# Designing a minibinder against a DUF370 protein

A tryptophan in the last helix of the target offers a broad aromatic ring at one end of the binding site, and the rest of the site mixes hydrophobic and charged side chains. The target is a DUF370 domain-containing protein from a Bacillota bacterium, and the binder is a helical design of 93 residues. Every structure and verdict here is computed, with no experiment behind it.

Target sequence: MFLHVGAEVSVCGEDIIGIFDYRLFKSESFQEFLAFSRWTSEIITLEGATKSIVISDGKIYLTPVTPSTLVRRWRRGREEAAWN

Starting binder: DEEEELVEEAEKELFEIMSEGYKEIRRLLDEKGELSDEDKQEYREERQKVIQAMKKRRRVLQEPEPSPEEIEAKLEAIKEAFSELIEAVANMN

In silico complex, binder last:
Amino acid sequence: MFLHVGAEVSVCGEDIIGIFDYRLFKSESFQEFLAFSRWTSEIITLEGATKSIVISDGKIYLTPVTPSTLVRRWRRGREEAAWN
Amino acid sequence: DEEEELVEEAEKELFEIMSEGYKEIRRLLDEKGELSDEDKQEYREERQKVIQAMKKRRRVLQEPEPSPEEIEAKLEAIKEAFSELIEAVANMN
Repeated sequence: MFLHVGAEVSVCGEDIIGIFDYRLFKSESFQEFLAFSRWTSEIITLEGATKSIVISDGKIYLTPVTPSTLVRRWRRGREEAAWN
Repeated sequence: DEEEELVEEAEKELFEIMSEGYKEIRRLLDEKGELSDEDKQEYREERQKVIQAMKKRRRVLQEPEPSPEEIEAKLEAIKEAFSELIEAVANMN
């Protein structure tokens, strides 16, 4: 299953580690995580005001789609699969 | 809704563990300086175990009725994987 994270970008749901609210960006602990992640991961900034941080294996997406919307998109895809 | 709140809380728990773990790893790596190719490979292998533990927890969270007990067990597995990674880094020459 693929999750659309914005700007024609879709991420394999099995590769997603976490979906975080962008406001955590102000946290000192999160800033240390990002600095470390540049050492090990590619950071991809999508156009628009960032609302979510999607962490996947090897890539981190800064996306204008809200965490609530991403969760609802995932849930809708799961429900559609269950109907089949 | 309740599923959004469950996912949000679970993500906050993961974020705290990731932040603490990577902060300690960064501190240790700064102390070590330049790593040998062998040490870099060991780091990548141990880091991958942490990533796989995180993916397993994410998969449980994505089930229609996620078990709170299983979510907690996966979180403990992540903590253990981080501890092993930190120990591996600490023991590098």

At the start, binder helix 1 runs from the target's R75 across its strand residues I17 to F20 and on to F33 and F36. Binder helix 2 reaches from the target's W39 and T40, past D15 and D57, to that tryptophan, W74. Each variant is built on and compared with the best design so far, the incumbent. Swaps always refer to binder residues.

## 1. Q62H

Q62H leaves predicted binding about where it was. The binder's glutamine, at the end of helix 2, rests against target W74 and makes a backbone hydrogen bond to target R78. Histidine keeps both and adds a hydrogen bond to W74, to no evident benefit. The starting design remains the incumbent.

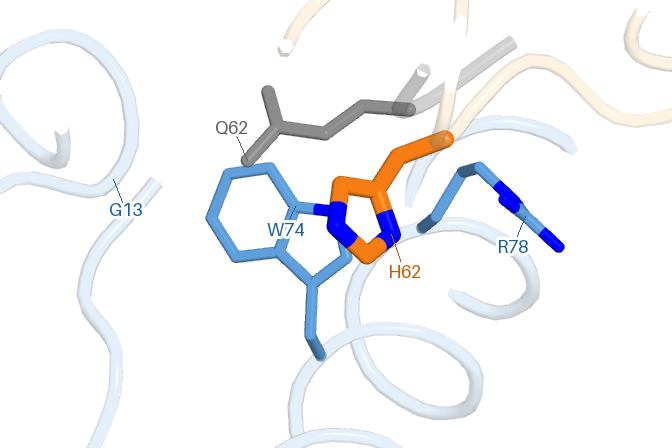
Q62H near target G13, W74 and R78, with the old side chain in gray, the new one in orange and target residues in blue. The close-ups each come from a single predicted structure, whose polar contacts are dashed; some don't hold up in repeat predictions, and the text doesn't count them.

## 2. M18I

The calculation is indifferent to M18I. Methionine and isoleucine both reach from helix 1 to target F33, so either hydrophobic shape seems to serve. Elsewhere, the binder gains contact with target V71, R72 and W74 and loses some with D15 and D57. The swap is not kept.

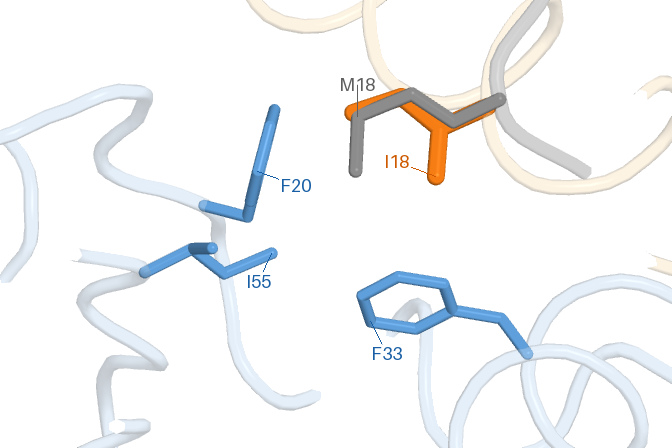
M18I with target F20, F33 and I55.

## 3. E63A

E63A is expected to make no real difference. The glutamate sits in the loop after helix 2 and only grazes target R78, while alanine has no lasting contact. The opposite charges apparently contribute little here, and the incumbent stays.

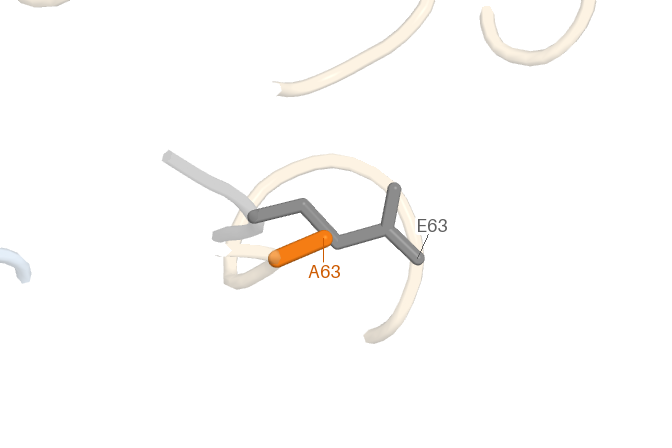
E63A, with no target residue close enough to be drawn.

## 4. F15Y, M54E, Q62N

Together, F15Y, M54E and Q62N are predicted to impair binding. The variant cannot be placed reliably on the target, so its contacts are unknown. In the incumbent, binder F15 lies among target F20, L24 and F30, M54 meets target I17, and Q62 meets target W74. Bringing a hydroxyl and a charge to hydrophobic surfaces could be costly, but the blame cannot be divided. None is kept.

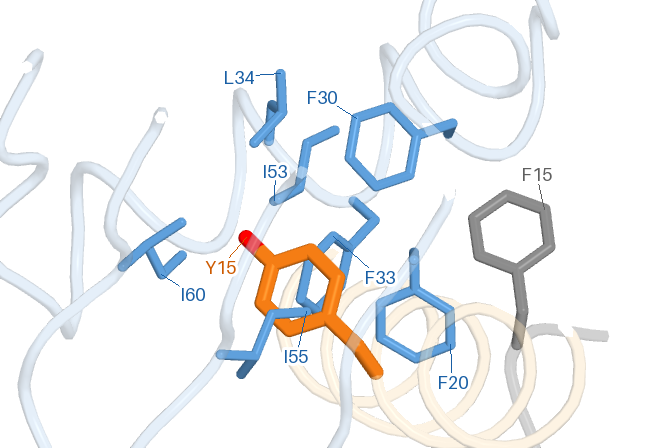
F15Y, laid onto the earlier pose, with target residues including F20, F30, F33 and I55.

## 5. E3R, Y22L, R26Q

The calculation disfavors the combination of E3R, Y22L and R26Q, and it is dropped. No trustworthy binding arrangement emerges. Binder E3 had salt bridges to target R75 and R78, Y22 lay against target F33 and F36, and R26 only brushed target A35 and F36. Charge repulsion and the loss of an aromatic ring are both plausible causes.

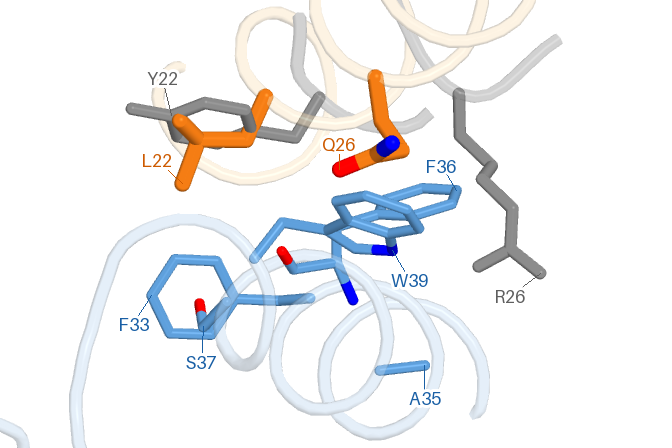
Y22L and R26Q with target F33, A35, F36, S37 and W39.

## 6. R26E, K55L

Pairing R26E with K55L is expected to hurt, and again the placement is uncertain. Binder R26 has little contact to lose, but K55 on helix 2 forms salt bridges with target D15 and D57, which leucine cannot do. That makes K55L the likelier cause, although it is not tested alone. The incumbent stands.

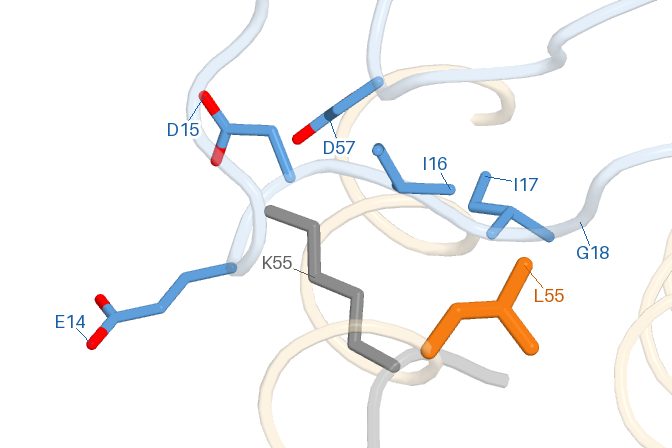
K55L, laid onto the earlier pose, with target residues including D15, I17 and D57.

## 7. E11P

With E11P, expected affinity is roughly unchanged. The helix 1 glutamate touches target G18 and F20 and hydrogen-bonds to the backbone of target I19, whereas proline keeps only F20. The binder shifts, giving up contacts with target F36 and a salt bridge to R75, while its R58 finds the backbone of target E14 and I16. These changes may offset one another, and proline is not adopted.

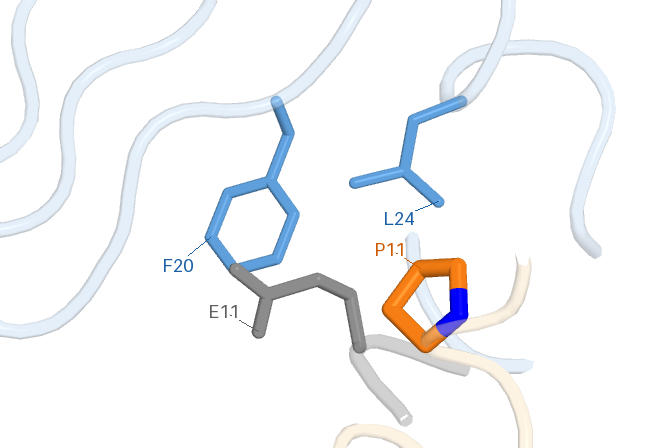
E11P with target F20 and L24, the old binder laid onto the new pose.

## 8. F15A

F15A on its own is expected to reduce affinity. It removes the ring that sits among target F20, L24 and F30, and the model no longer settles on a credible complex. In this starting design, the ring probably supplies hydrophobic contact that the neighboring binder residues cannot make up. F15 stays.

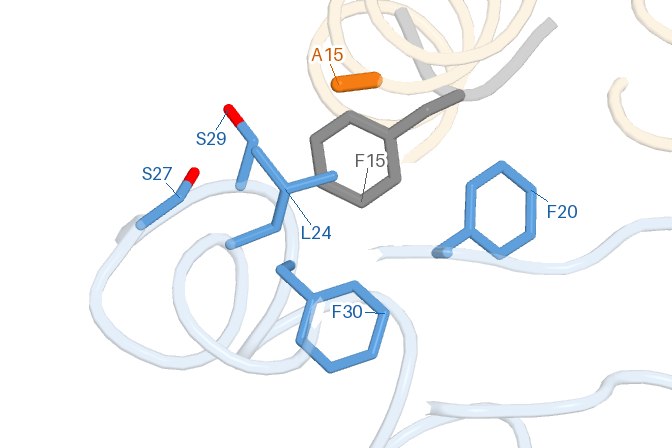
F15A, laid onto the earlier pose, with target residues including F20, L24 and F30.

## 9. S19I

S19I is strongly favored by the calculation. The small, polar serine in helix 1 touches target S29, while isoleucine reaches target F25. Binder F15 also trades target F30 for F25, and binder M18 picks up target F20. A branched hydrocarbon likely suits this phenylalanine-rich patch much better than a hydroxyl does. This variant becomes the incumbent.

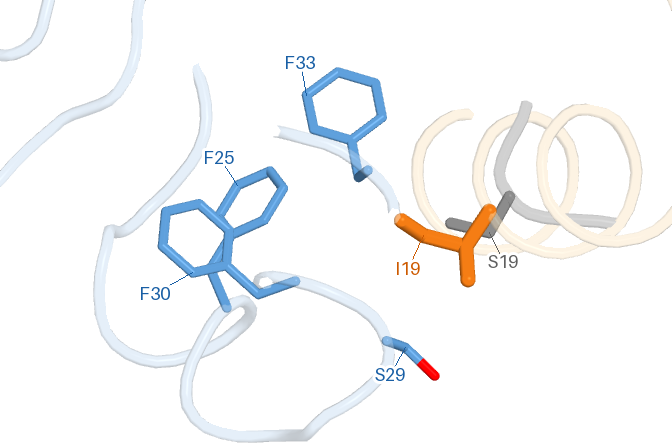
S19I with target F25, S29, F30 and F33.

## 10. R58V

R58V is predicted to impair binding severely. The long arginine on helix 2 lies along target I16, I17 and I19, and valine reaches only I17. Binder E3 also loses its salt bridges to target R75 and R78, and binder E11 loses contact with target G18. With the present neighbors, shortening the side chain seems to leave the strand poorly covered. R58 is retained.

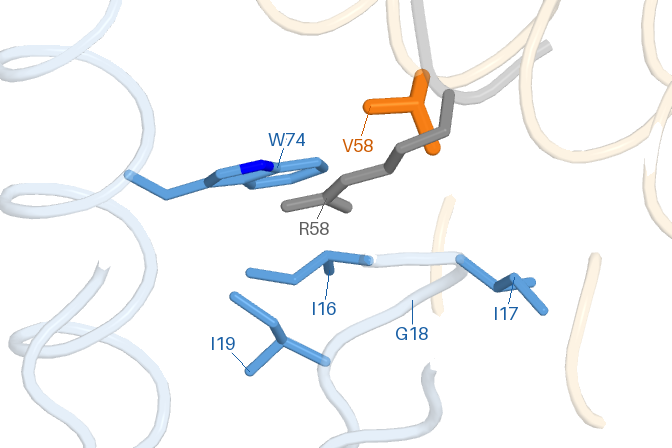
R58V with target I16, I17, G18, I19 and W74.

## 11. E3R, M54L

A large drop in affinity is expected from E3R plus M54L, so neither is carried forward. There is no dependable model of the complex. E3R replaces the partner of target R75 and R78 with a like charge, while M54L reshapes the side chain against target I17. E3R has now appeared in two disfavored variants, which suggests repulsion without isolating it.

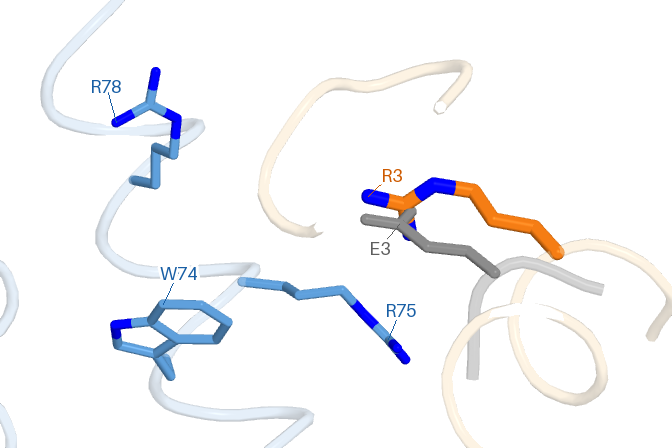
E3R with target W74, R75 and R78.

## 12. E11F, F15A

E11F combined with F15A is predicted to improve binding. Binder position 11 gives up its hydrogen bond, but the new ring spans target G18, I19, F20, V71 and W74, covering both strand and helix. One turn along, binder A15 still touches target F20 and F25 but loses L24. Binder E3 loses its salt bridges, while E4 gains contact with target V71 and R72.

F15A was disfavored in the starting design, so context matters: binder F11 and I19 may now supply the hydrophobic contact that once depended on F15. The pair joins S19I in the new incumbent.

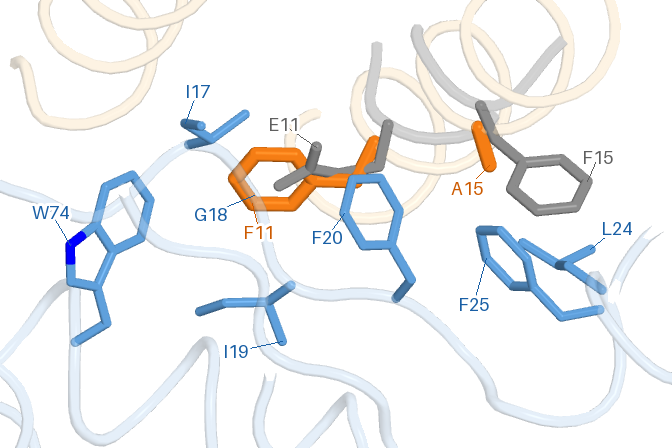
E11F and F15A with target residues including G18, I19, F20, F25 and W74.

## 13. R58V, Q62Y

The calculation sees little net change from R58V with Q62Y. Binder R58 had been hydrogen-bonding to the backbone of target E14 and I16 and touching W74, whereas valine meets only target I17. Tyrosine keeps the glutamine's contact with target W74 and adds M1 and R78. Either it compensates, or binder F11 has made the arginine less necessary. The incumbent is unchanged.

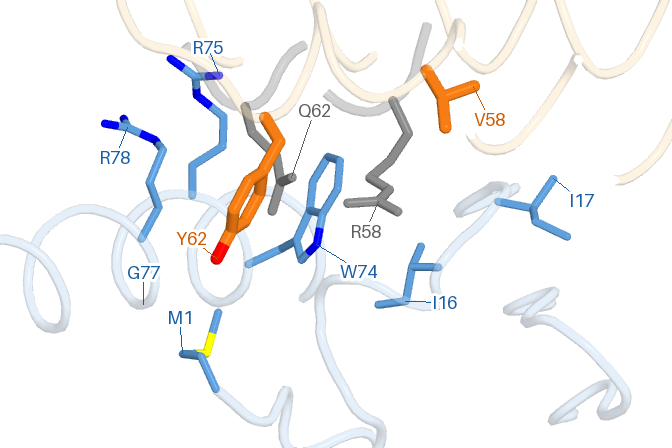
R58V and Q62Y with target residues including M1, I17, W74 and R78.

## 14. E8M, K56Q, R58V

E8M, K56Q and R58V are together expected to enhance affinity. In helix 1, methionine keeps the glutamate's contacts with target S68 and V71 and adds P67, plausibly a better match for a largely nonpolar patch. Valine gives up the arginine's backbone hydrogen bonds but stays against target W74. Position 56 has no persistent target contact with either side chain.

Binder M18 also gains target I17, and binder I19 gains target S29 and F30. No swap can be credited alone, and all three enter the incumbent.

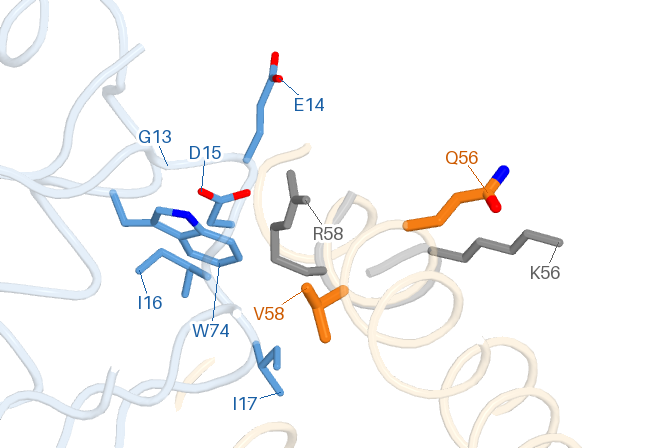
R58V and K56Q with target residues including E14, I16, I17 and W74.

## 15. E3A, R44F

E3A alongside R44F is disfavored by the calculation. Binder position 3 now only skims target R75, as either glutamate or alanine, and position 44 on helix 2 touches target T40 as either arginine or phenylalanine. Binder Q48 loses a hydrogen bond to target D57, but the contacts otherwise explain little. Both swaps are discarded.

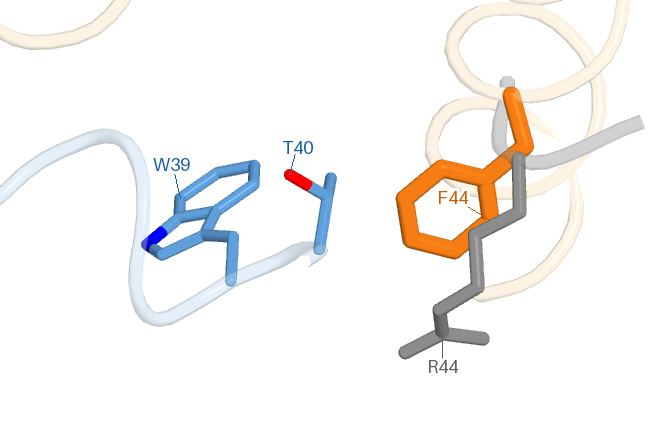
R44F with target W39 and T40.

## 16. M18Q, E63K, L85M

The set M18Q, E63K and L85M is expected to hurt. Binder M18 fits among target I17, F33 and I55, while glutamine makes only glancing contact with target F20 and I55. A polar amide probably suits this hydrophobic spot poorly. Position 63 keeps its backbone hydrogen bond to target R75, and position 85 in helix 3 has no steady contact either way. The incumbent holds.

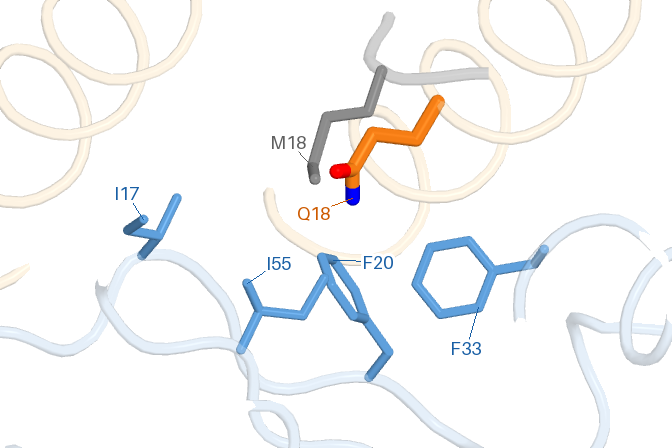
M18Q with target I17, F20, F33 and I55.

## 17. M18Q, E63K

M18Q and E63K without L85M are predicted to impair binding greatly. Glutamine again loses target I17 and F33, and binder Q48 and I51 lose touch with target D57. Lysine keeps the backbone bond but puts a positive charge near target R75, so either swap could contribute. The contacts do not explain why the penalty is milder with L85M present. Neither swap is kept.

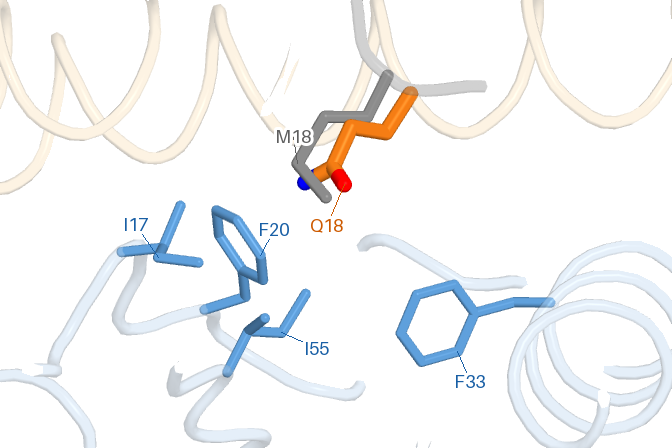
M18Q in this variant, with target I17, F20, F33 and I55.

## What the target wants from a binder

The best design overall is variant 14, which carries E8M, E11F, F15A, S19I, K56Q and R58V. Its interface is modelled with confidence, and it is predicted to bind far better than the start.

Final binder: DEEEELVMEAFKELAEIMIEGYKEIRRLLDEKGELSDEDKQEYREERQKVIQAMKQRVRVLQEPEPSPEEIEAKLEAIKEAFSELIEAVANMN

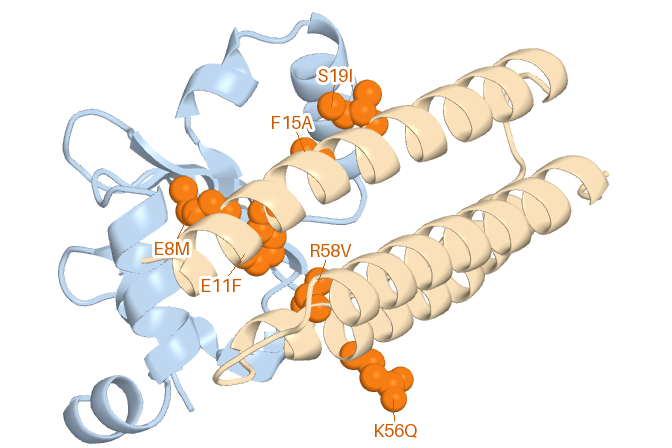
The final complex, with the target in pale blue, the binder in pale orange and the side chains that differ from the start as orange spheres.

The predictions favor a continuous hydrophobic face on binder helix 1. The clearest case is isoleucine at position 19, by the target's phenylalanine cluster. Also favored, as parts of combinations, are a ring at 11 spanning target F20, V71 and W74, and methionine at 8 against target P67 and V71. Position 18 appears to need a hydrophobic side chain facing target F33. Binder Y22, I25, L29 and Y43 cover target F36 in the final model, though none is tested alone.

On helix 2, the models support keeping a positive charge at 55 for target D15 and D57, and a nonpolar residue at 54 for target I17. Binder Q48 and Q52 add hydrogen bonds to target D57, and R47 adds one to target T40.

The calculations argue against a polar residue at binder position 18 or positive charges at 3 and 63 near the target's arginines, although those swaps appear only in combinations. They also caution against shrinking F15 or R58 without support: alanine and valine are tolerated there only in variants that also carry F11, I19 and other changes.